The target was a Hedgehog/Intein (Hint) domain-containing protein.

Target sequence: MPKIDPDPIEEFDCKDQNGKPVIVSKHAILSESSALIGDKVRTSSASHTFRMNGREVIQIDEQTFKVPQTDQLLKIQP

Starting antibody Fv, with heavy (HC) and light (LC) chains each numbered sequentially: VH: EVQLQQSGPELVKPGASVKISCKASGYSSHQRLLNWMKQSPEKSLEWIGEINTGTGETTDNQKFKAKATLTVDKSSSTAYMQLKSLTSEDSAVYYCARMLLDYWGQGTSVTVSS VL: DIVLTQSPASLAVSLGQRATISCRASESLLDGDENYLQWYQQKPGQPPKVLIYAASLLKSGVPARFSGSGSGTDFSLNIHPVEEDDIAMYFCQQFSKEPYTFGGGTKLEIK

Computed backbone of the complex, before any changes:
């Protein structure tokens, strides 16, 4: 089970296909080999997960996330 | 950290206009939406509208369409709401907040008094 | 417009007991698997503060004694155990359909 930094790197103002507002947050995926003595764990920025309301979502292009369970599209507001 | 700093309280006469400011800081490049709310004394909150601070595009509650005009000055990262033709019914605290209303400005009291 | 009806309008609870606040929506707030309902706390002279989003998800930094439940049209906010710091107004609010609307509020007091 991968560890996820609970503090988001970035937050995206999105709206779904019906115009409802949602926030998508970007989180680093923490590696056990990235642990630092006395400091919080850090990972490379190459490993990320996106979340919406506790669910993982997938970025499918520069302006769009998808909720895999429902196929709902979330558009990043320009 | 996100901060929304609003302009100070306003005491105005009926028929006048007022312009309230909300300066955003600490936003990421992807957090563009700002909302405005009205809270009358001892009443629930009412949503006035939303502005995209990057594009200036607005979504307005029809109830407030003739009363409130939302604008933004991109160079200063400051959003504005102008209330016109003020009456005693417009006396309230007005708030700005980011999308999903999870961070709010401190509020701006507007008192309309003859 | 979606009407949110809160009950009770005011509530007095002994320290350590449970407070339950109801919010009923005139239309379903469920779309897909998401309920577009939030709960706020507002103390005098302060802006509202989010407690619960998506009907049941606790906002970071909010004590675990707050919880939200319900789906569709019927929602509840629970506070257990009630502490002195919880004296405030509480509002529900929907993001399901524009214009976004708020409940009328519930005043919580300690008796």
């Amino acid at each position: 089970m991968p560890k996820i930094d609970p503090d988001p790197i970035e937050e995206f103002d999105c709206k779904d296909q019906n115009g409802k507002p949602v926030i998508v947050s970007k989180h680093a995926i923490l590696s056990e080999s990235s642990a630092l003595i006395g400091d919080k764990v850090r990972t490379s920025s190459a490993s990320h997960t996106f979340r919406m309301n506790g669910r993982e979502v997938i970025q499918i292009d520069e302006q769009t996330f998808k909720v895999p369970q429902t196929d709902q599209l979330l558009k990043i507001q320009p | 950290e996100v901060q929304l700093q609003q302009s100070g309280p306003e005491l105005v006469k009926p028929g006048a206009s007022v312009k309230i400011s909300c300066k955003a800081s600490g936003y990421s490049s992807h957090q563009r939406l700002l909302n405005w709310m009205k809270q009358s004394p001892e009443k629930s909150l009412e949503w006035i509208g939303e502005i995209n601070t990057g594009t200036g595009e607005t979504t307005d509650n029809q109830k407030f369409k003739a009363k409130a005009t939302l604008t933004v000055d991109k160079s200063s990262s400051t959003a504005y709401m102008q209330l016109k033709s003020l009456t005693s019914e417009d006396s309230a605290v007005y708030y700005c907040a980011r999308m999903l209303l999870d961070y709010w400005g401190q509020g701006t009291s507007v008192t309309v008094s003859s | 417009d979606i009407v949110l009806t809160q009950s009770p309008a005011s509530l007095a609870v002994s320290l350590g007991q449970r407070a339950t606040i109801s919010c009923r929506a005139s239309e379903s707030l469920l779309d897909g698997d998401e309920n577009y309902l939030q709960w706020y706390q507002q103390k005098p002279g302060q802006p509202p503060k989010v407690l619960i989003y998506a009907a049941s998800l606790l906002k970071s930094g909010v004590p675990a004694r707050f919880s939200g439940s319900g789906s569709g049209t019927d929602f509840s906010l629970n506070i257990h155990p009630v502490e002195e710091d919880d004296i405030a107004m509480y509002f529900c609010q929907q993001f399901s359909k524009e214009p976004y609307t708020f409940g009328g509020g519930t005043k919580l007091e300690i008796k």

Every structure and binding outcome here came from computation rather than experiment.

The first variant was HC p.Gln31Pro + LC p.Phe95Ser. HC Gln31 had packed against target Glu11 and Asp13, and LC Phe95 against target Pro21. Here's what the pair did in the model: it lowered affinity sharply. LC Ser95 still reached Pro21, but HC Pro31 made no lasting contact, and HC His30 lost its backbone hydrogen bond to Asp13. Proline may have distorted the loop, though neither mutation was tested alone.

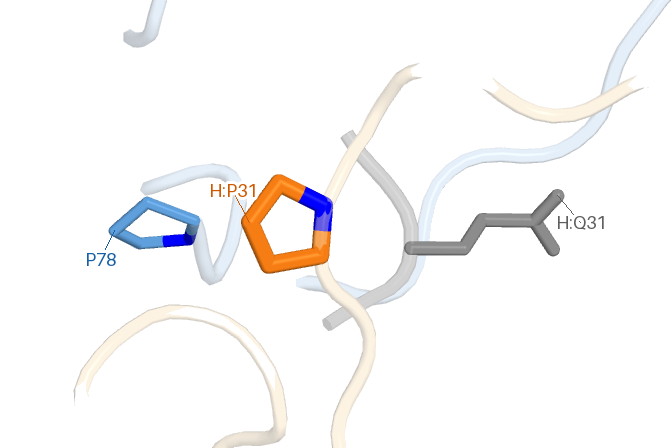
HC p.Gln31Pro near target Pro78, with the old binder overlaid on the new pose (old side chain gray, new orange, target residues blue). Here and below, any dashes link polar atoms that lie close in one sampled model; the description keeps to bonds found in a majority of the models.

HC p.His30Ile replaced a CDR-H1 residue that hydrogen-bonded to target Glu10, packed against Glu10 and Phe12, and paired backbones with Asp13. Compared with the baseline, still the starting design, it was predicted to reduce affinity. Isoleucine held none of those contacts. Without a polar ring, it probably could not anchor the loop beside this acidic strand.

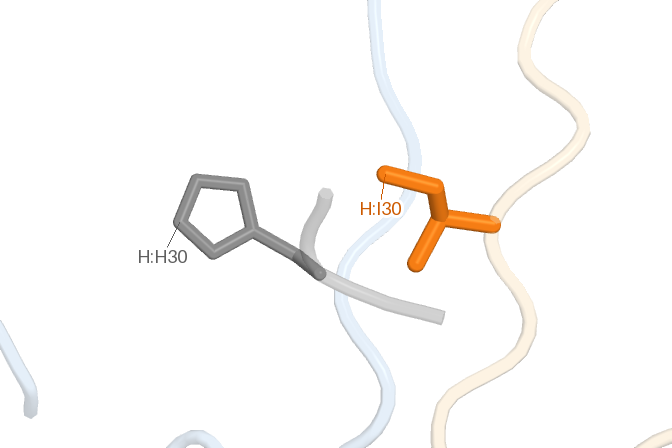
HC p.His30Ile, with the old binder overlaid on the new pose and no target residue close enough to draw.

LC p.Asp31Asn neutralized a CDR-L1 residue that formed a salt bridge with target Lys20 and a hydrogen bond with Asn18, while sitting near the like-charged Asp16. I called it a predicted loser for binding. Asparagine bonded to Asp16 and still lay against Lys20, but the salt bridge was gone. That attraction apparently outweighed the nearby repulsion.

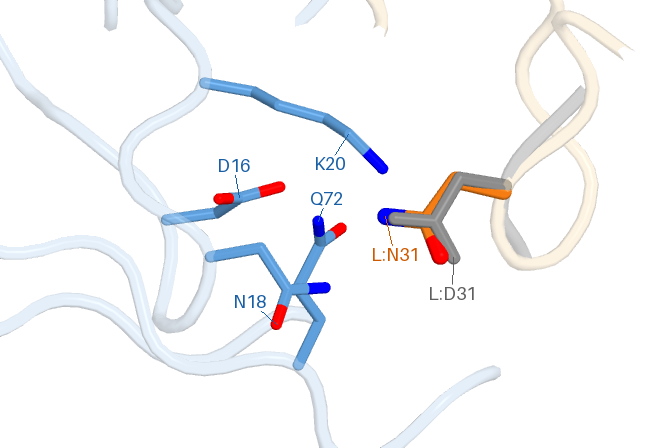
LC p.Asp31Asn with target Asp16, Asn18, Lys20 and Gln72.

HC p.Leu33Pro altered a residue that leaned on target Asp13 and Gln77 and hydrogen-bonded to Asp13 through its backbone. With this mutation, modelled binding was compromised. Only the Gln77 contact survived, plausibly because proline has no backbone NH to donate.

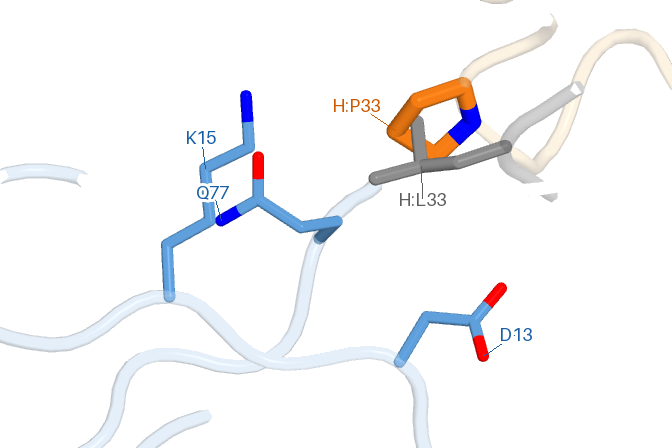
HC p.Leu33Pro with target Asp13, Lys15 and Gln77.

HC p.Arg98Ser changed CDR-H3's salt-bridge partner for target Glu11. The predicted interface was about as stable as before, and the baseline stayed. Serine made no persistent contact, suggesting that the bridge had contributed little.

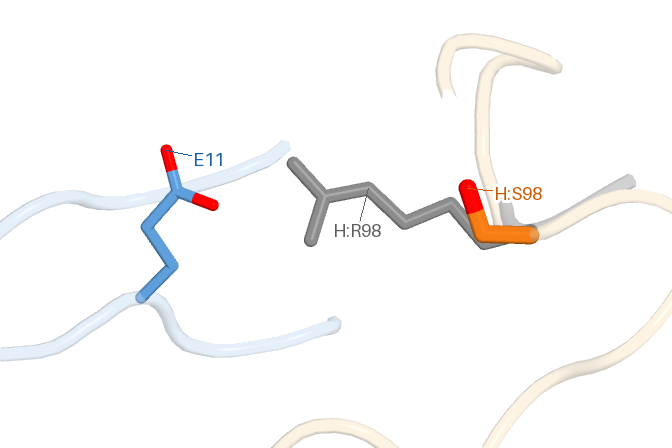
HC p.Arg98Ser with target Glu11.

LC p.Asp31Lys reversed the charge that paired with target Lys20. Its computed effect was a steep drop in affinity. The new lysine found no stable partner, and nearby LC Glu34 lost its hydrogen bond to target Asn53. Repulsion from Lys20 would explain why reversal cost more than neutralization.

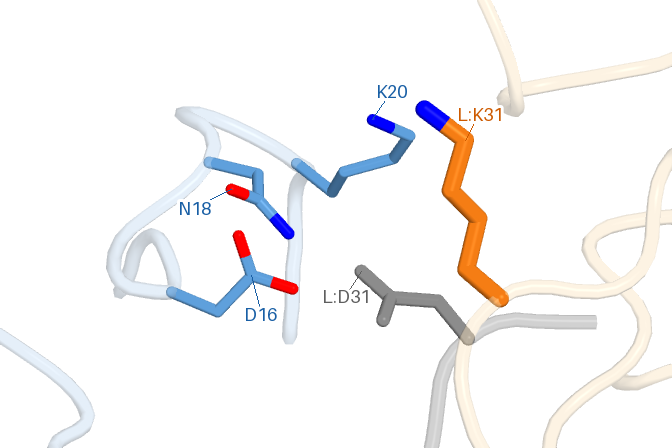
LC p.Asp31Lys with target Asp16, Asn18 and Lys20.

HC p.Leu33Ile + HC p.Arg98Tyr revisited the residues facing target Asp13 and Gln77, and Glu11, respectively. Relative to the baseline, the pair was predicted to preserve affinity, and it was not kept. Isoleucine retained leucine's packing and backbone bond, while tyrosine only grazed Asp13. This fitted the idea that HC position 33 needed its NH and the arginine was expendable.

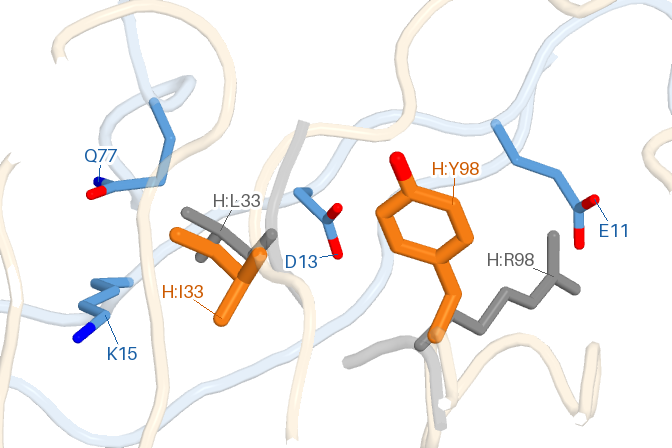
HC p.Leu33Ile + HC p.Arg98Tyr with target Glu11, Asp13, Lys15 and Gln77.

In HC p.Leu100Pro + LC p.Asp31Glu, the leucine had covered target Pro21, Val22 and Ile23, and the aspartate had paired with Lys20. I rated this a heavy loser for predicted binding. Glutamate kept the salt bridge, but proline hardly reached the hydrophobic patch. The pose shifted, and HC Glu50 lost its bridge to target Lys15. I suspected the lost packing, though the longer acid could have contributed.

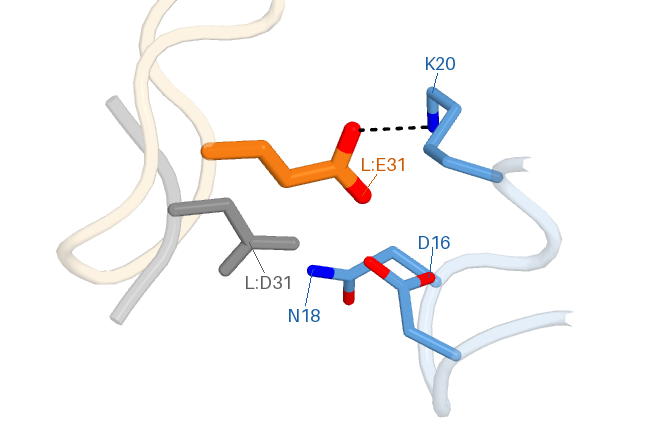
LC p.Asp31Glu with target Asp16, Asn18 and Lys20.

HC p.Arg98Gly + LC p.Ser96Asn changed the partner of target Glu11 and a CDR-L3 serine that brushed Lys20. Modelled binding was essentially untouched, so the baseline stood. Glycine made no lasting contact, and asparagine hydrogen-bonded to Lys20. Either both effects were small or they cancelled.

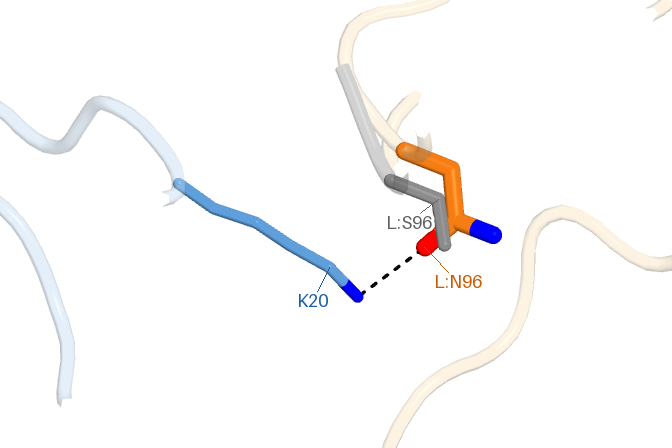
LC p.Ser96Asn with target Lys20.

HC p.Arg32Pro replaced a CDR-H1 residue that rested on target Pro78 and made a backbone hydrogen bond to Asp13. The interface came out more stable in the prediction, and this became the baseline. Proline gave up that bond but packed against Asp13 and Gln77. A compact side chain seemed to fit here better than a long, flexible one.

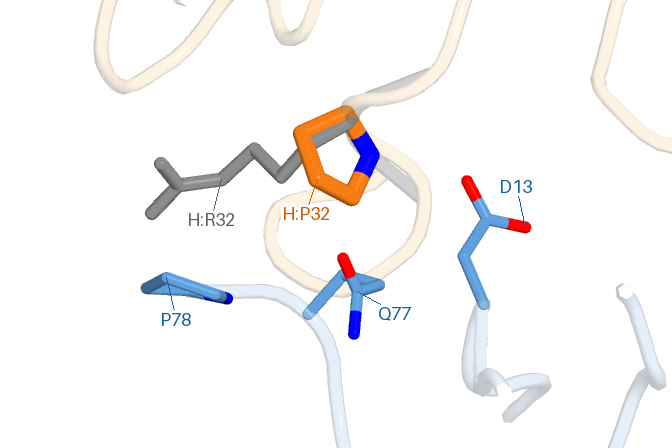
HC p.Arg32Pro with target Asp13, Gln77 and Pro78.

HC p.Gln31Asp put an acid where glutamine had lain against target Glu11 and Asp13. Here's what it did to predicted affinity: it lowered it drastically. No reliable pose emerged, so the contacts could not explain the result. Repulsion from the two target acids was a reasonable guess.

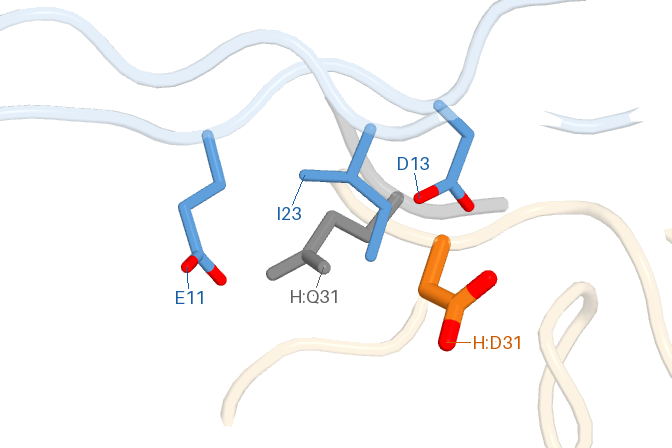
HC p.Gln31Asp with target Glu11, Asp13 and Ile23.

HC p.Asn52Arg + HC p.Leu100Val changed a CDR-H2 residue bonded to the backbone of target Pro78, along with the leucine on Pro21, Val22 and Ile23. Against the baseline, it was predicted to reduce affinity greatly. Valine kept all three contacts. Arginine kept the Pro78 bond and added one to Gln77, but sat near the positive Lys15. The pose moved, and HC His30 lost its hydrogen bonds. Charge repulsion, a shorter hydrophobe or both could have been responsible.

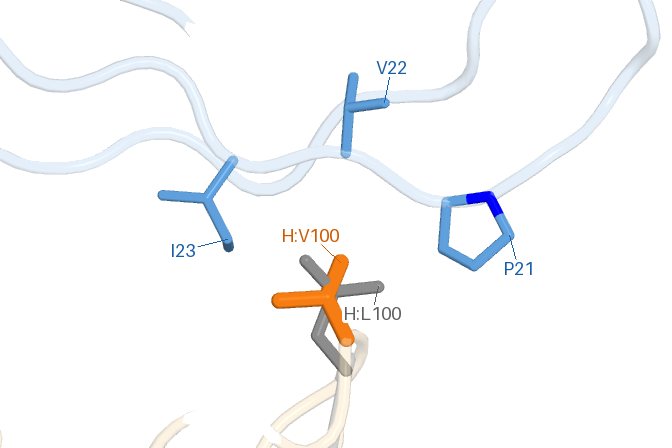
HC p.Leu100Val with target Pro21, Val22 and Ile23.

HC p.Leu100Ala trimmed the side chain covering target Pro21, Val22 and Ile23, this time on its own. I called it a big loser for expected binding. Alanine reached only Ile23, the pose shifted, and HC His30 again lost its hydrogen bonds. Leucine's bulk probably held the whole Fv in register, since all three variants with a smaller residue here moved.

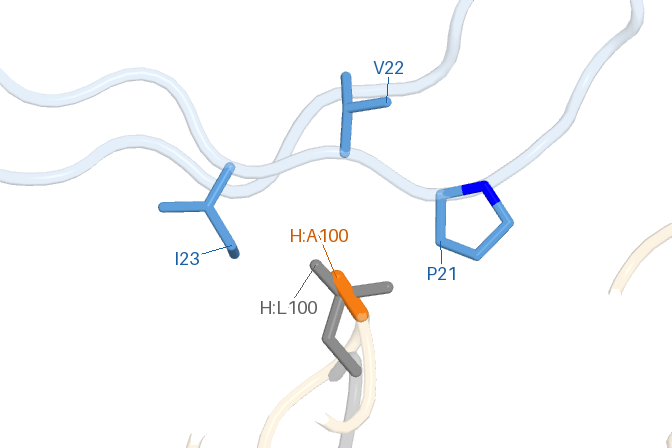
HC p.Leu100Ala with target Pro21, Val22 and Ile23.

LC p.Gly32Tyr added a side chain at a CDR-L1 position with no regular target contact. Modelled binding improved, and the mutation joined the baseline. Tyrosine packed against target Thr70 and Gln72 and hydrogen-bonded to Gln17. LC Asp33 traded its salt bridge with target Arg55 for a backbone bond, and LC Tyr36 switched its hydrogen bond from Asp16 to Gln72. The ring likely helped by covering unused surface.

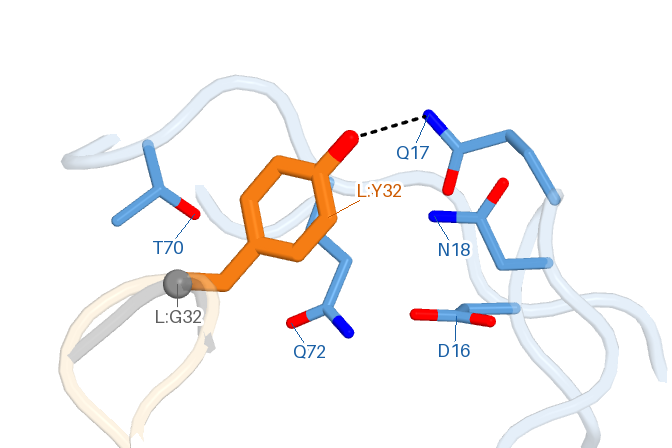
LC p.Gly32Tyr with target Asp16, Gln17, Asn18, Thr70 and Gln72.

In LC p.Glu34Lys + LC p.Phe95Met, the glutamate had hydrogen-bonded to target Asn53 and formed a salt bridge with Arg55, while the phenylalanine had rested on Pro21. The computed interface was less stable. Methionine still met Pro21, but lysine only skimmed Pro21 and Asn53. Charge reversal beside Arg55 looked the likelier cause, although it was not isolated.

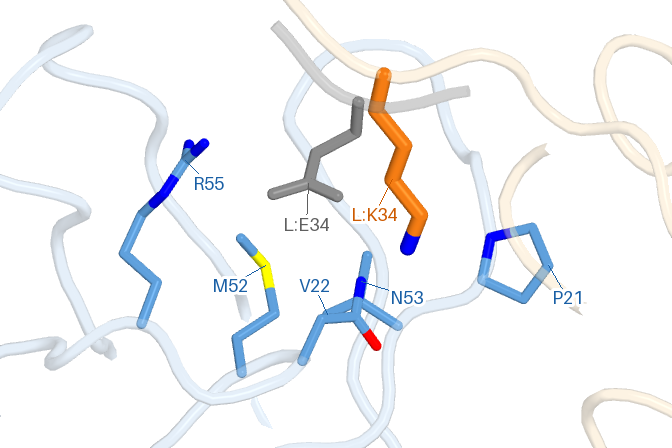
LC p.Glu34Lys with target Pro21, Val22, Met52, Asn53 and Arg55.

LC p.Asp33Gly stripped a residue that touched target Thr70 and bonded to Arg55 through its backbone. In the model, it left affinity about unchanged, and it was not adopted. Glycine lost the Thr70 contact but kept the bond, so the side chain apparently mattered little.

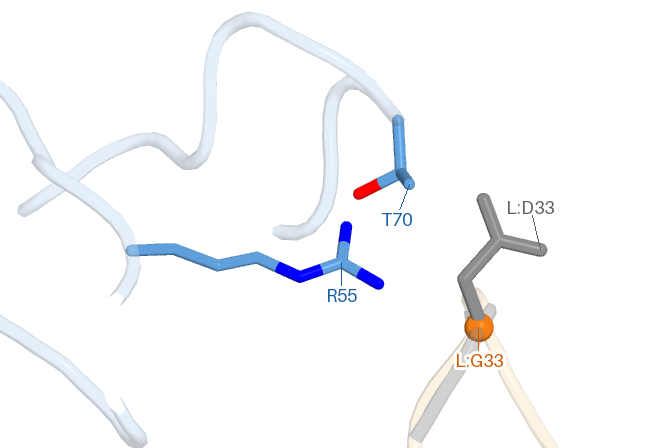
LC p.Asp33Gly with target Arg55 and Thr70.

HC p.Pro32Val swapped out the proline nestled against target Asp13 and Gln77. Compared with the baseline, it was predicted to preserve affinity, and proline stayed. Valine packed against Gln77 and restored the backbone bond to Asp13. Compact shape, rather than anything unique to proline, therefore seemed to be what counted.

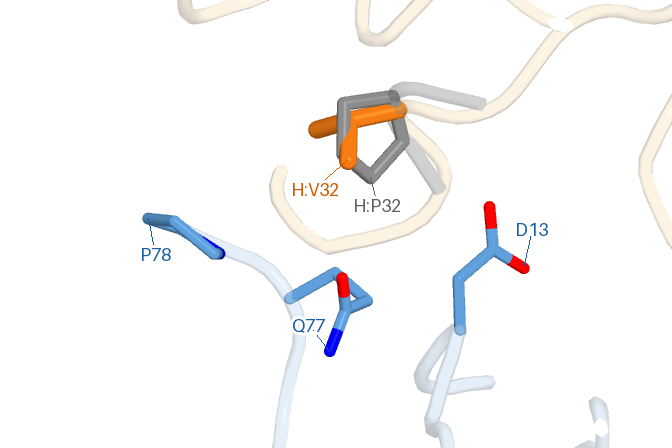
HC p.Pro32Val with target Asp13, Gln77 and Pro78.

HC p.Met99Asn + LC p.Ser96Asp changed a methionine spanning target Asp13, Pro21, Val22 and Ile23, and the serine at the edge of Lys20. I called it a predicted winner for binding, and it became the baseline. Asparagine hydrogen-bonded to Asp13 and the Val22 backbone, while aspartate gave Lys20 a second salt bridge. Both plausibly matched the target's polar groups better, but the credit could not be divided.

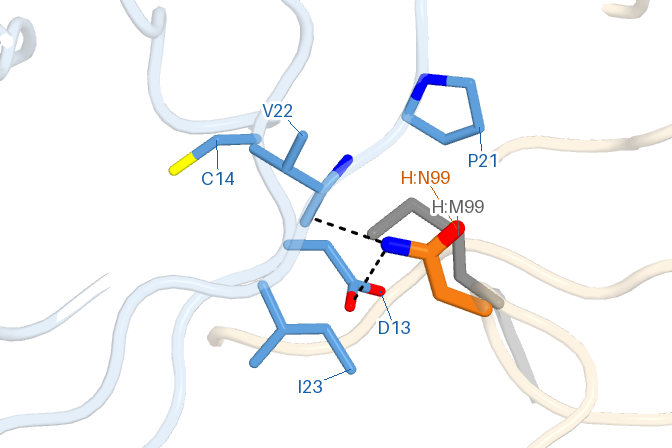
HC p.Met99Asn with target Asp13, Cys14, Pro21, Val22 and Ile23.

The best design overall was HC p.Arg32Pro + HC p.Met99Asn + LC p.Gly32Tyr + LC p.Ser96Asp. It had a confidently modelled interface and was predicted to bind far better than the start.

Final sequence: VH: EVQLQQSGPELVKPGASVKISCKASGYSSHQPLLNWMKQSPEKSLEWIGEINTGTGETTDNQKFKAKATLTVDKSSSTAYMQLKSLTSEDSAVYYCARNLLDYWGQGTSVTVSS VL: DIVLTQSPASLAVSLGQRATISCRASESLLDYDENYLQWYQQKPGQPPKVLIYAASLLKSGVPARFSGSGSGTDFSLNIHPVEEDDIAMYFCQQFDKEPYTFGGGTKLEIK

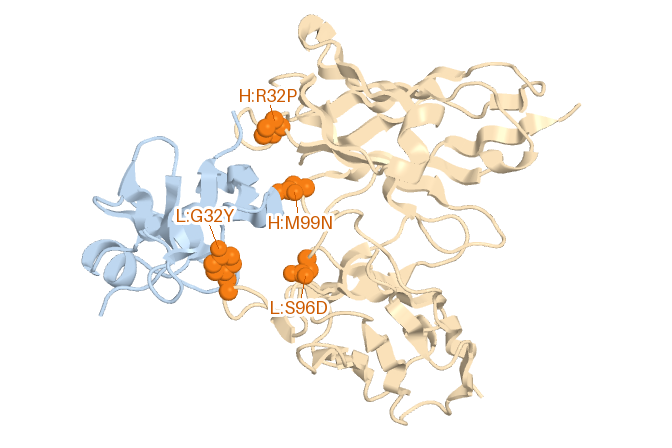
The final complex, with the target pale blue, the binder pale orange and the side chains that differ from the start as orange spheres.

Along the target's acidic strand from Glu10 to Asp13, the predictions favored histidine at HC 30, neutral glutamine at HC 31, compact proline or valine at HC 32, and an aliphatic residue with a free backbone NH at HC 33. They favored leucine at HC 100 over target Pro21 to Ile23, and tyrosine at LC 32 against Thr70 and Gln72. The target's basic residues were best met by acids: LC Asp31 for Lys20, probably LC Glu34 for Arg55, and the never-mutated HC Glu50 for Lys15. HC Asn99 and LC Asp96 were favored as a pair, while the side chains at HC 98 and LC 33 looked dispensable.

The predictions argued against shrinking HC Leu100, placing an acid at HC 31, putting proline at HC 33, and neutralizing or reversing LC Asp31. On evidence from paired mutations only, they also disfavored proline at HC 31 and positive charges facing target Lys15 or Arg55.